Scientist: One lysine in this site has both acidic and basic antibody side chains around it. It belongs to our target, a CdiI immunity protein domain-containing protein from Clostridium.

The target sequence is: MEQNNKIVYFFDSYYLMLDYDQTLNQIVIEFIENETEETTNEIIRQMKKVLNNTESQEKALNEIITNCIEMNTTPEKMIKIIREIFNEFKSVKELS

The starting antibody Fv is: VH: EVKLVESGGGLVQPGGSLRLACATSGFDLGIETMSWVRQPPGKALEWLGFIRISYGKETTEYSASVKGRFTISRDNSQSSLYLQMNTLRAEDSATYYCARGDILLGNSFTYWGQGTLVTVSA VL: DIVMTQSPSSLAVSAGEKVTMNCKSSQSLLREKYKKNSLAWYQQKPGQSPKLLIYWASTRASGVPDRFTGSGSGTDFALTISSVQAEDLAVYYCKQSLILFTFGGGTKLEIK

Predicted starting complex, target first:
Amino acid sequence: MEQNNKIVYFFDSYYLMLDYDQTLNQIVIEFIENETEETTNEIIRQMKKVLNNTESQEKALNEIITNCIEMNTTPEKMIKIIREIFNEFKSVKELS
Amino acid sequence: EVKLVESGGGLVQPGGSLRLACATSGFDLGIETMSWVRQPPGKALEWLGFIRISYGKETTEYSASVKGRFTISRDNSQSSLYLQMNTLRAEDSATYYCARGDILLGNSFTYWGQGTLVTVSA
Amino acid sequence: DIVMTQSPSSLAVSAGEKVTMNCKSSQSLLREKYKKNSLAWYQQKPGQSPKLLIYWASTRASGVPDRFTGSGSGTDFALTISSVQAEDLAVYYCKQSLILFTFGGGTKLEIK
């Protein structure tokens, strides 16, 4: 099963490739412009599930951290990062 | 299980104030777009306003009918959404609902509370 | 501000009949990127809270019977019930979510 696979894809393909002159807003806009609607909706769904499901949240965060290339962080930091990413996706999608 | 429960309705005099609460459970209140909607007896639904995160900032927007008189807030640590209603008028008499929007469903209201009745009468 | 106008304000039909009710917006509700209309339909049965039926103009919400069909694009939308059942007695509301949110005035459906 590939749970949270779009979250991992975002980190590996967009977030880790961030250069110093790109913001989270720019990265999220690029994702939405380059990926299908299906993929965009799926990453939003996966992040929303992680953020809303407190009982299994730490397990999901650890699996995401483990599956991302060179992601050196803690569940406590990762949830804050995912929350910021989710809010950015939601804001960009609402205006597009 | 997602659940929304409104409270705080009652009888109030014109010009008075009332604070409604919406107790939420089963989700993270702080990341969702939450709305207040009212319905006068026998009349149509009217959206009043929402609270959401917009580009990292908690923001509110209101319908023209209540802007300046009503204020939406939330306490995410207590999973509670609020509607502060000031300068109440007879036409504010209605059942008041809280509702959760879903960005994946075009900001449609997928969850509603049962409503709380507000009566503004002398 | 986007104005939403529903018609008719009420209608009555026999069980098994087909009904169509209309919703018009003062501006196009089409979001260009994915060609989706920011229009939803809600059902409110007597004494109950509203329930989502249709979102994006034509997509049925989970658990909604397939006799309910949403259609239209831009400024003109319709909700069709192909074979009305007794439990469909309700007021039906459209709502736009393109610029803030606005409900239509509702269409009351009665079963003869």

Colleague: That is K48, on a mostly helical surface. Target residues take no prefix, H: and L: mark the antibody's heavy and light chains, and numbering is sequential along each chain. All structures and outcomes here come from predictions, with no affinities measured.

Scientist: What does H:D28F/H:S108A/L:R31K do to the starting design?

Colleague: It is predicted to be helpful, and the variant becomes the best design so far. In CDR-H1, H:F28 trades a salt bridge with R83 for packing against it, keeping the backbone hydrogen bond to N52. In CDR-L1, L:K31 bonds to the backbone of K93 as well as E94. Neither residue at H:108 makes steady contact. A ring may suit arginine's broad side chain, but the substitutions share the credit.

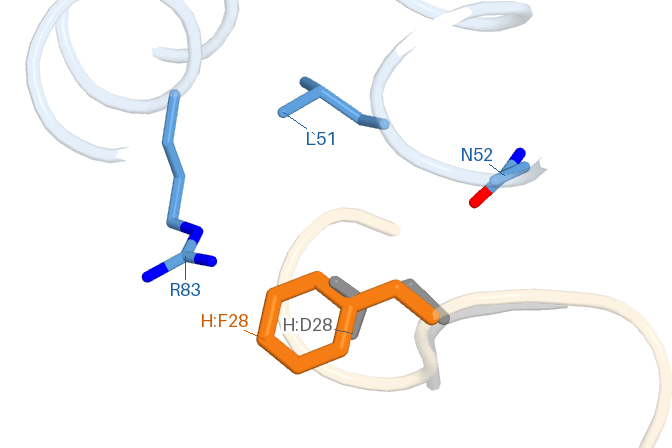
H:D28F beside L51, N52 and R83, with the old side chain gray, the new one orange and target residues blue. In every panel, a dashed line is a polar contact in that particular model; the description keeps to bonds found in a majority of the models.

Scientist: Building on that, what about H:T33E/H:R52L/H:R100K?

Colleague: It is far inferior by the score, and the antibody sits differently. H:T33's hydrogen bond to K90 disappears, as do H:R52's packing and salt bridge with E94. The like-charge encounter between H:R100 and K48 also goes, but any relief seems outweighed.

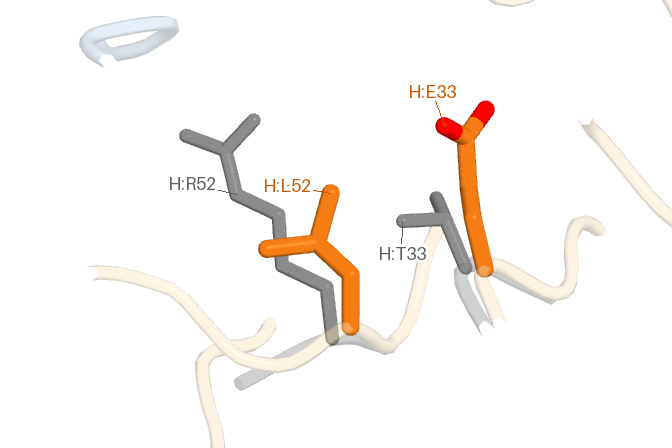
H:R52L and H:T33E, with the old binder laid onto the new pose and no target residue near enough to draw.

Scientist: And H:F28V/H:Y55E/L:K36T?

Colleague: That is predicted to be very harmful, leaving no reliable placement. Previously H:F28 lay against R83, L:K36 paired with E37, and H:Y55 in CDR-H2 covered E88, S91, V92 and L95. Glutamate near E88 could be repelled, though the new contacts are unknown.

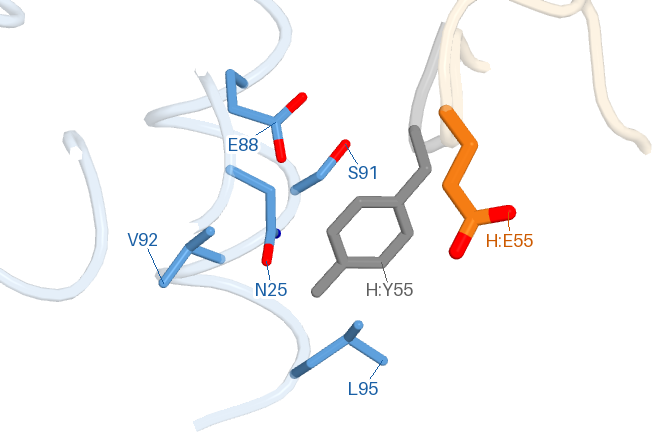
H:Y55E with target residues E88, S91, V92 and L95.

Scientist: How does H:F28V/H:Y55L fare?

Colleague: By the score, it is far inferior. Both positions keep their backbone hydrogen bonds, but H:V28 rests on N52 instead of R83, and H:L55 loses the tyrosine's packing. H:E32 also loses its bond to N52. Hydrophobicity alone apparently cannot replace this pair of rings.

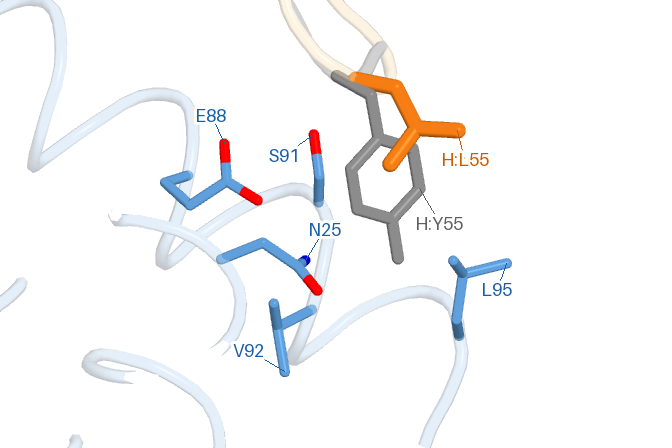
H:Y55L with target residues E88, S91, V92 and L95.

Scientist: What happens with H:S54T/H:G101K/L:K31R?

Colleague: The combination is predicted to be very harmful. H:T54, like the serine, only grazes the target, and L:R31 bonds to the backbone of K93 and S96 rather than K93 and E94. H:K101 gains a salt bridge to E94, but H:R52 stops packing there and L:K36 loses its bridge to E37. The added lysine may disturb established contacts.

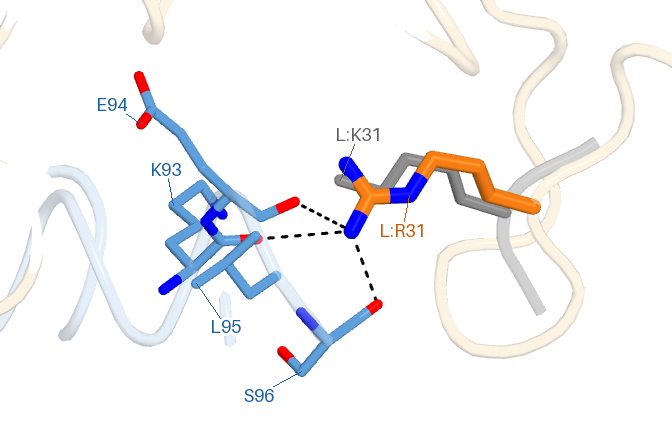
L:K31R with target residues K93, E94, L95 and S96.

Scientist: What about H:F27L/H:Y55H?

Colleague: It is far inferior by the score, with no dependable bound arrangement. H:F27 previously rested on N52, and H:Y55 on the patch around V92. Smaller, more polar histidine may cover that patch poorly, but either substitution could be responsible.

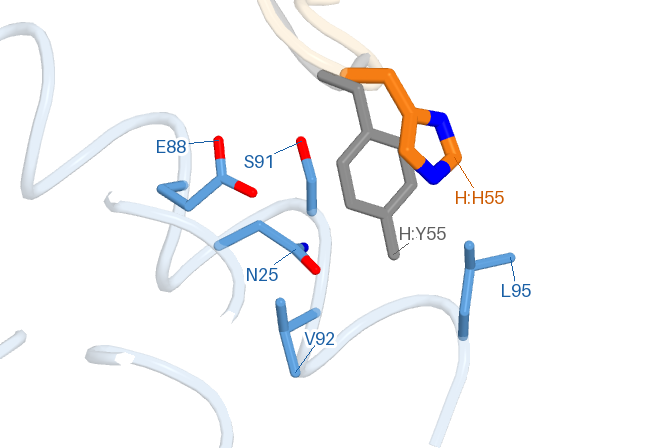
H:Y55H laid onto the earlier design's pose, near E88, S91, V92 and L95.

Scientist: And H:S54L/H:T110D?

Colleague: This variant is superior by the score, so both substitutions carry forward. Where serine only brushed S91, H:L54 packs against S91 and L95, plausibly extending the nonpolar contact beside H:Y55. H:110 has no steady contact before or after, while H:N107, also in CDR-H3, gains a hydrogen bond to E94.

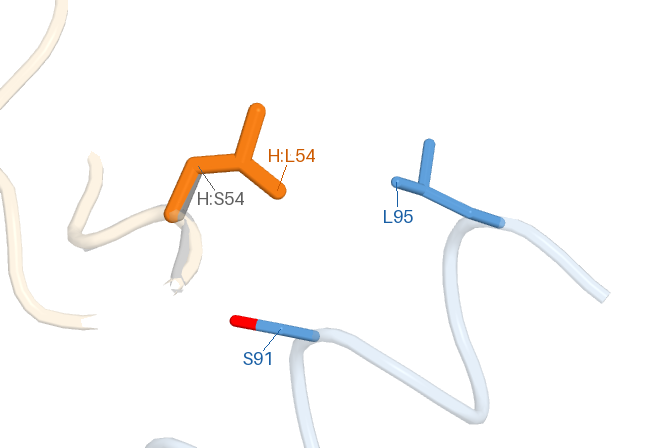
H:S54L with target residues S91 and L95.

Scientist: What comes of H:Y55F/L:A61E/L:L98Y?

Colleague: It is predicted to be harmless but brings no gain, and is not kept. H:F55 preserves the tyrosine's packing and backbone bond, suggesting the hydroxyl is dispensable. Neither light-chain position engages the target. Elsewhere, H:L54 loses its packing with L95, and L:K31 its bond to K93.

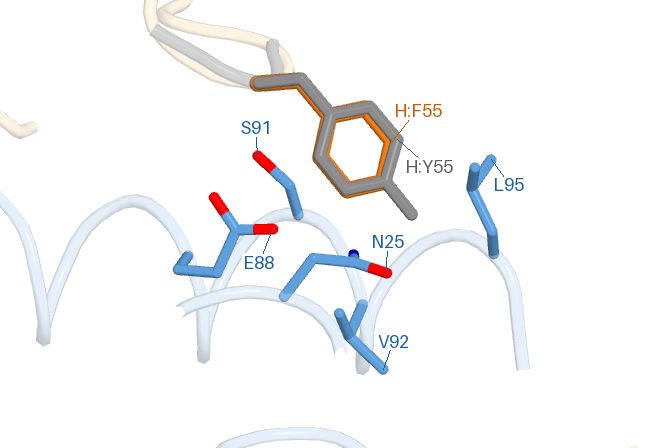
H:Y55F with target residues E88, S91, V92 and L95.

Scientist: And H:Y55F/H:G101A/L:I99N?

Colleague: That set is predicted to be helpful and gives the best design so far. H:F55 again keeps the ring's contacts, and H:L54 again loses L95. Neither H:101 nor L:99 makes steady contact before or after, so the contacts do not explain the gain.

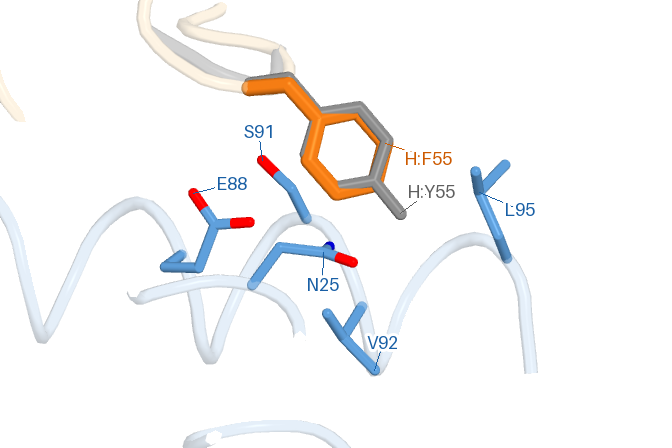
H:Y55F with target residues E88, S91, V92 and L95.

Scientist: From there, how does H:L54V/H:N107L/L:K36R do?

Colleague: It is inferior by the score. The shorter H:V54 only skims S91 and L95, H:L107 replaces a hydrogen bond to E94 with packing, and L:R36 keeps the E37 salt bridge. H:T33 and H:I53 gain hydrogen bonds, while H:I31 loses its bond to K90. Leucine may be a poorer partner than asparagine for charged E94.

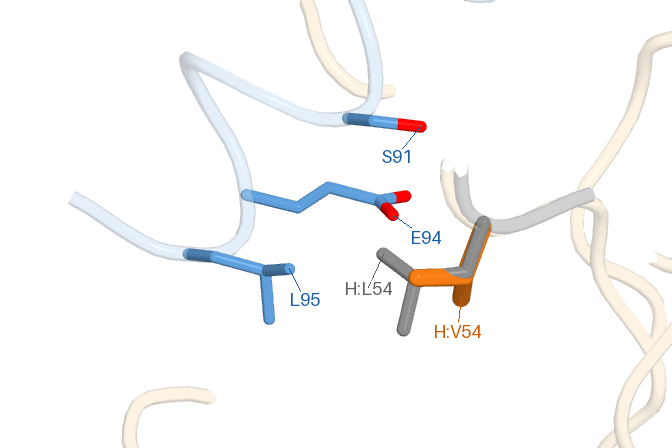
H:L54V with target residues S91, E94 and L95.

Scientist: What about H:F28L/H:D102F?

Colleague: The pair is predicted to be very harmful, and the antibody's position becomes uncertain. It removes the ring against R83 and the CDR-H3 carboxylate paired with K48. Losing that negative charge may be costly with H:R100 so near K48.

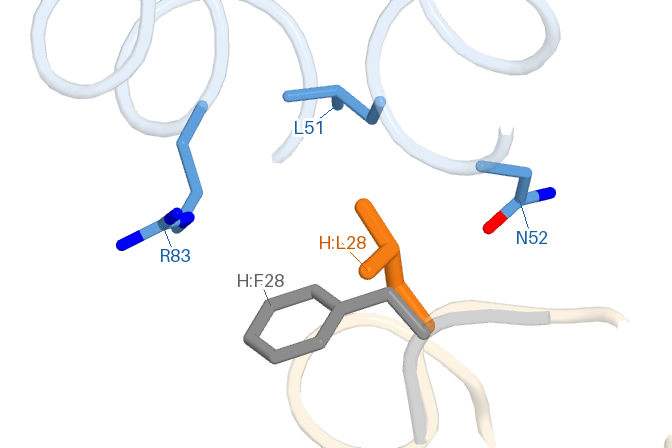
H:F28L laid onto the earlier design's pose, near L51, N52 and R83.

Scientist: How does H:F27I/H:F55W compare?

Colleague: By the score, it is inferior. H:I27 grazes N52, as phenylalanine does in the best design so far, and H:W55 retains the contacts of H:F55. Those unchanged contacts leave the decline unexplained.

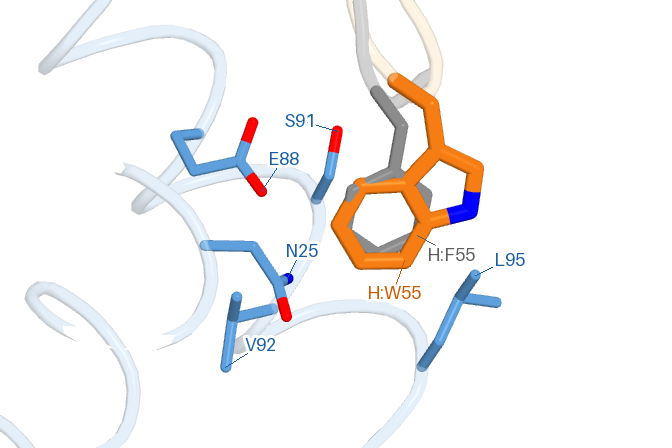
H:F55W with target residues E88, S91, V92 and L95.

Scientist: And H:F28H/H:F55I/L:K31Q?

Colleague: This one is far inferior by the score. The backbone bonds at H:28 and H:55 survive, but H:H28 no longer packs against R83, and H:I55 packs only against L95. L:Q31 loses the bonds to K93 and E94. H:L54 regains L95, which apparently cannot offset losses across several loops.

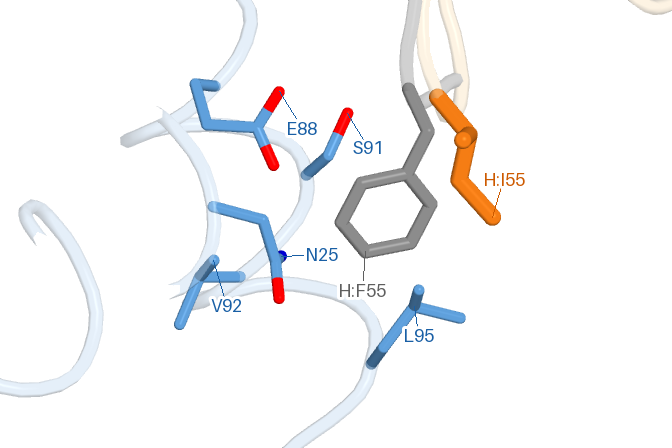
H:F55I with target residues E88, S91, V92 and L95.

Scientist: What does H:I31M/H:L104D do?

Colleague: It is predicted to be very harmful. H:M31 keeps L51 and F86 but loses R83 and the backbone bond to K90. H:D104 gives up leucine's packing with N41, I44 and R45 for a salt bridge to K48, while H:E32 loses its own bridge there. Packing seems to be sacrificed merely to change K48's partner, despite added contacts from H:L54 and L:Y34.

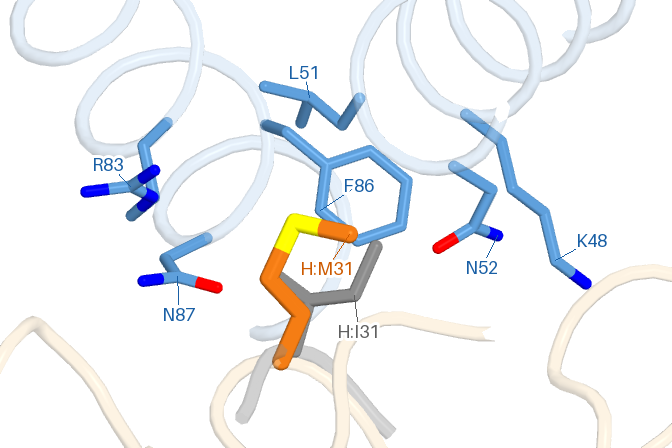
H:I31M with target residues including L51, R83 and F86.

Scientist: How about H:F27L/H:I53V/H:L54I?

Colleague: The variant is inferior by the score. H:L27 still brushes N52, H:V53 still meets N87, and H:I54 still meets S91. Elsewhere L:Y34 gains a hydrogen bond to S96 and H:I31 loses R83, so the cost may be indirect.

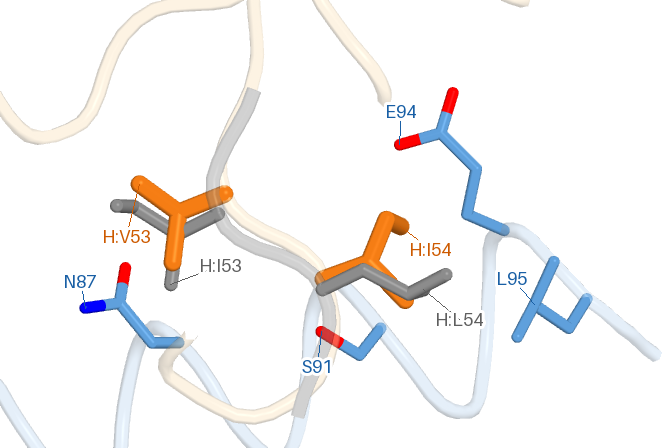
H:L54I and H:I53V with target residues N87, S91, E94 and L95.

Scientist: And H:I103V/H:A108S/L:A61E?

Colleague: It is about level by the score and is not carried forward. H:V103 lies against K90, K93 and E94 just as isoleucine does, so the smaller side chain seems sufficient. The other substituted positions make no steady contact. H:I31 loses its bond to K90, while H:I53 and H:G56 gain backbone bonds to N87 and H:F27 settles against N52.

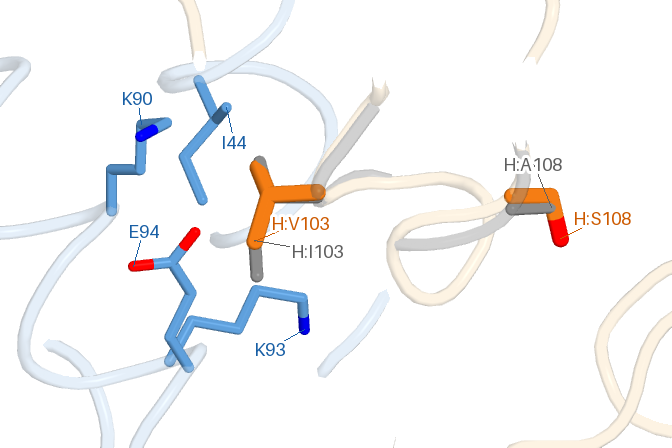
H:I103V and H:A108S with target residues I44, K90, K93 and E94.

Scientist: What happens with H:I31F/H:T33R/L:Y34R?

Colleague: That is predicted to be very harmful, and no trustworthy complex emerges. Phenylalanine might crowd H:I31's place among L51, R83 and F86, while H:R33 puts a positive charge where threonine bonded to K90. The L:Y34 ring against E37 is gone too, so the blame cannot be assigned.

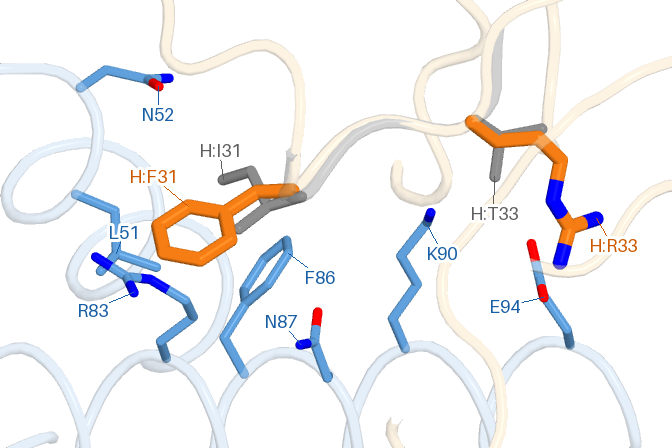
H:I31F and H:T33R laid onto the earlier design's pose, near L51, R83, F86, K90 and E94.

Scientist: How does H:F27W/H:E32D/L:Y34F fare?

Colleague: It is inferior by the score. H:W27 packs more fully against N52 and H:D32 keeps the K48 salt bridge, but L:F34 only skims E37 and nearby residues. H:I31 loses its R83 packing and K90 bond. These losses may outweigh H:T33's new bond to E94 and H:L54's return to L95.

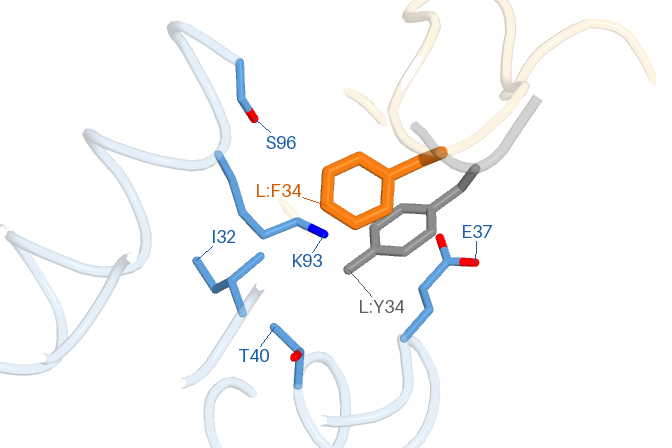
L:Y34F with target residues I32, E37, K93 and S96.

Scientist: Which design is best overall?

Colleague: The one carrying H:D28F/H:S54L/H:Y55F/H:G101A/H:S108A/H:T110D/L:R31K/L:I99N. It is far superior to the start by the score, and its interface is predicted with confidence.

Its sequence is: VH: EVKLVESGGGLVQPGGSLRLACATSGFFLGIETMSWVRQPPGKALEWLGFIRILFGKETTEYSASVKGRFTISRDNSQSSLYLQMNTLRAEDSATYYCARADILLGNAFDYWGQGTLVTVSA VL: DIVMTQSPSSLAVSAGEKVTMNCKSSQSLLKEKYKKNSLAWYQQKPGQSPKLLIYWASTRASGVPDRFTGSGSGTDFALTISSVQAEDLAVYYCKQSLNLFTFGGGTKLEIK

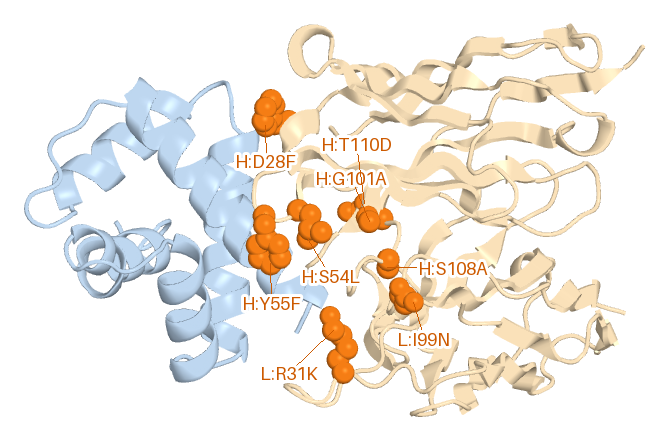
The whole final complex, with the target pale blue, the binder pale orange and side chains that differ from the start as orange spheres.

Scientist: So what does this target want from a binder?

Colleague: The predictions favor phenylalanine at H:28 against R83, and phenylalanine or tyrosine at H:55 across E88, S91, V92 and L95. Aliphatic side chains supply further packing: H:I31 against L51, R83 and F86, H:I53 against N87, H:L54 against S91, isoleucine or valine at H:103 against K90, K93 and E94, and H:L104 against N41, I44 and R45.

They also favor matched polar partners: acidic H:E32 and H:D102 for K48, H:T33 for K90, H:R52 and H:N107 for E94, L:K31 for the backbone of K93 and E94, and basic L:K36 alongside L:Y34 for E37.

Because the substitutions come in groups, the warnings are inferences. The predictions disfavor aliphatic, histidine or acidic replacements for the rings at H:28 and H:55, charge at H:33 or H:104, removing the partners of K48 and E94, and new salt bridges that come at the expense of existing contacts.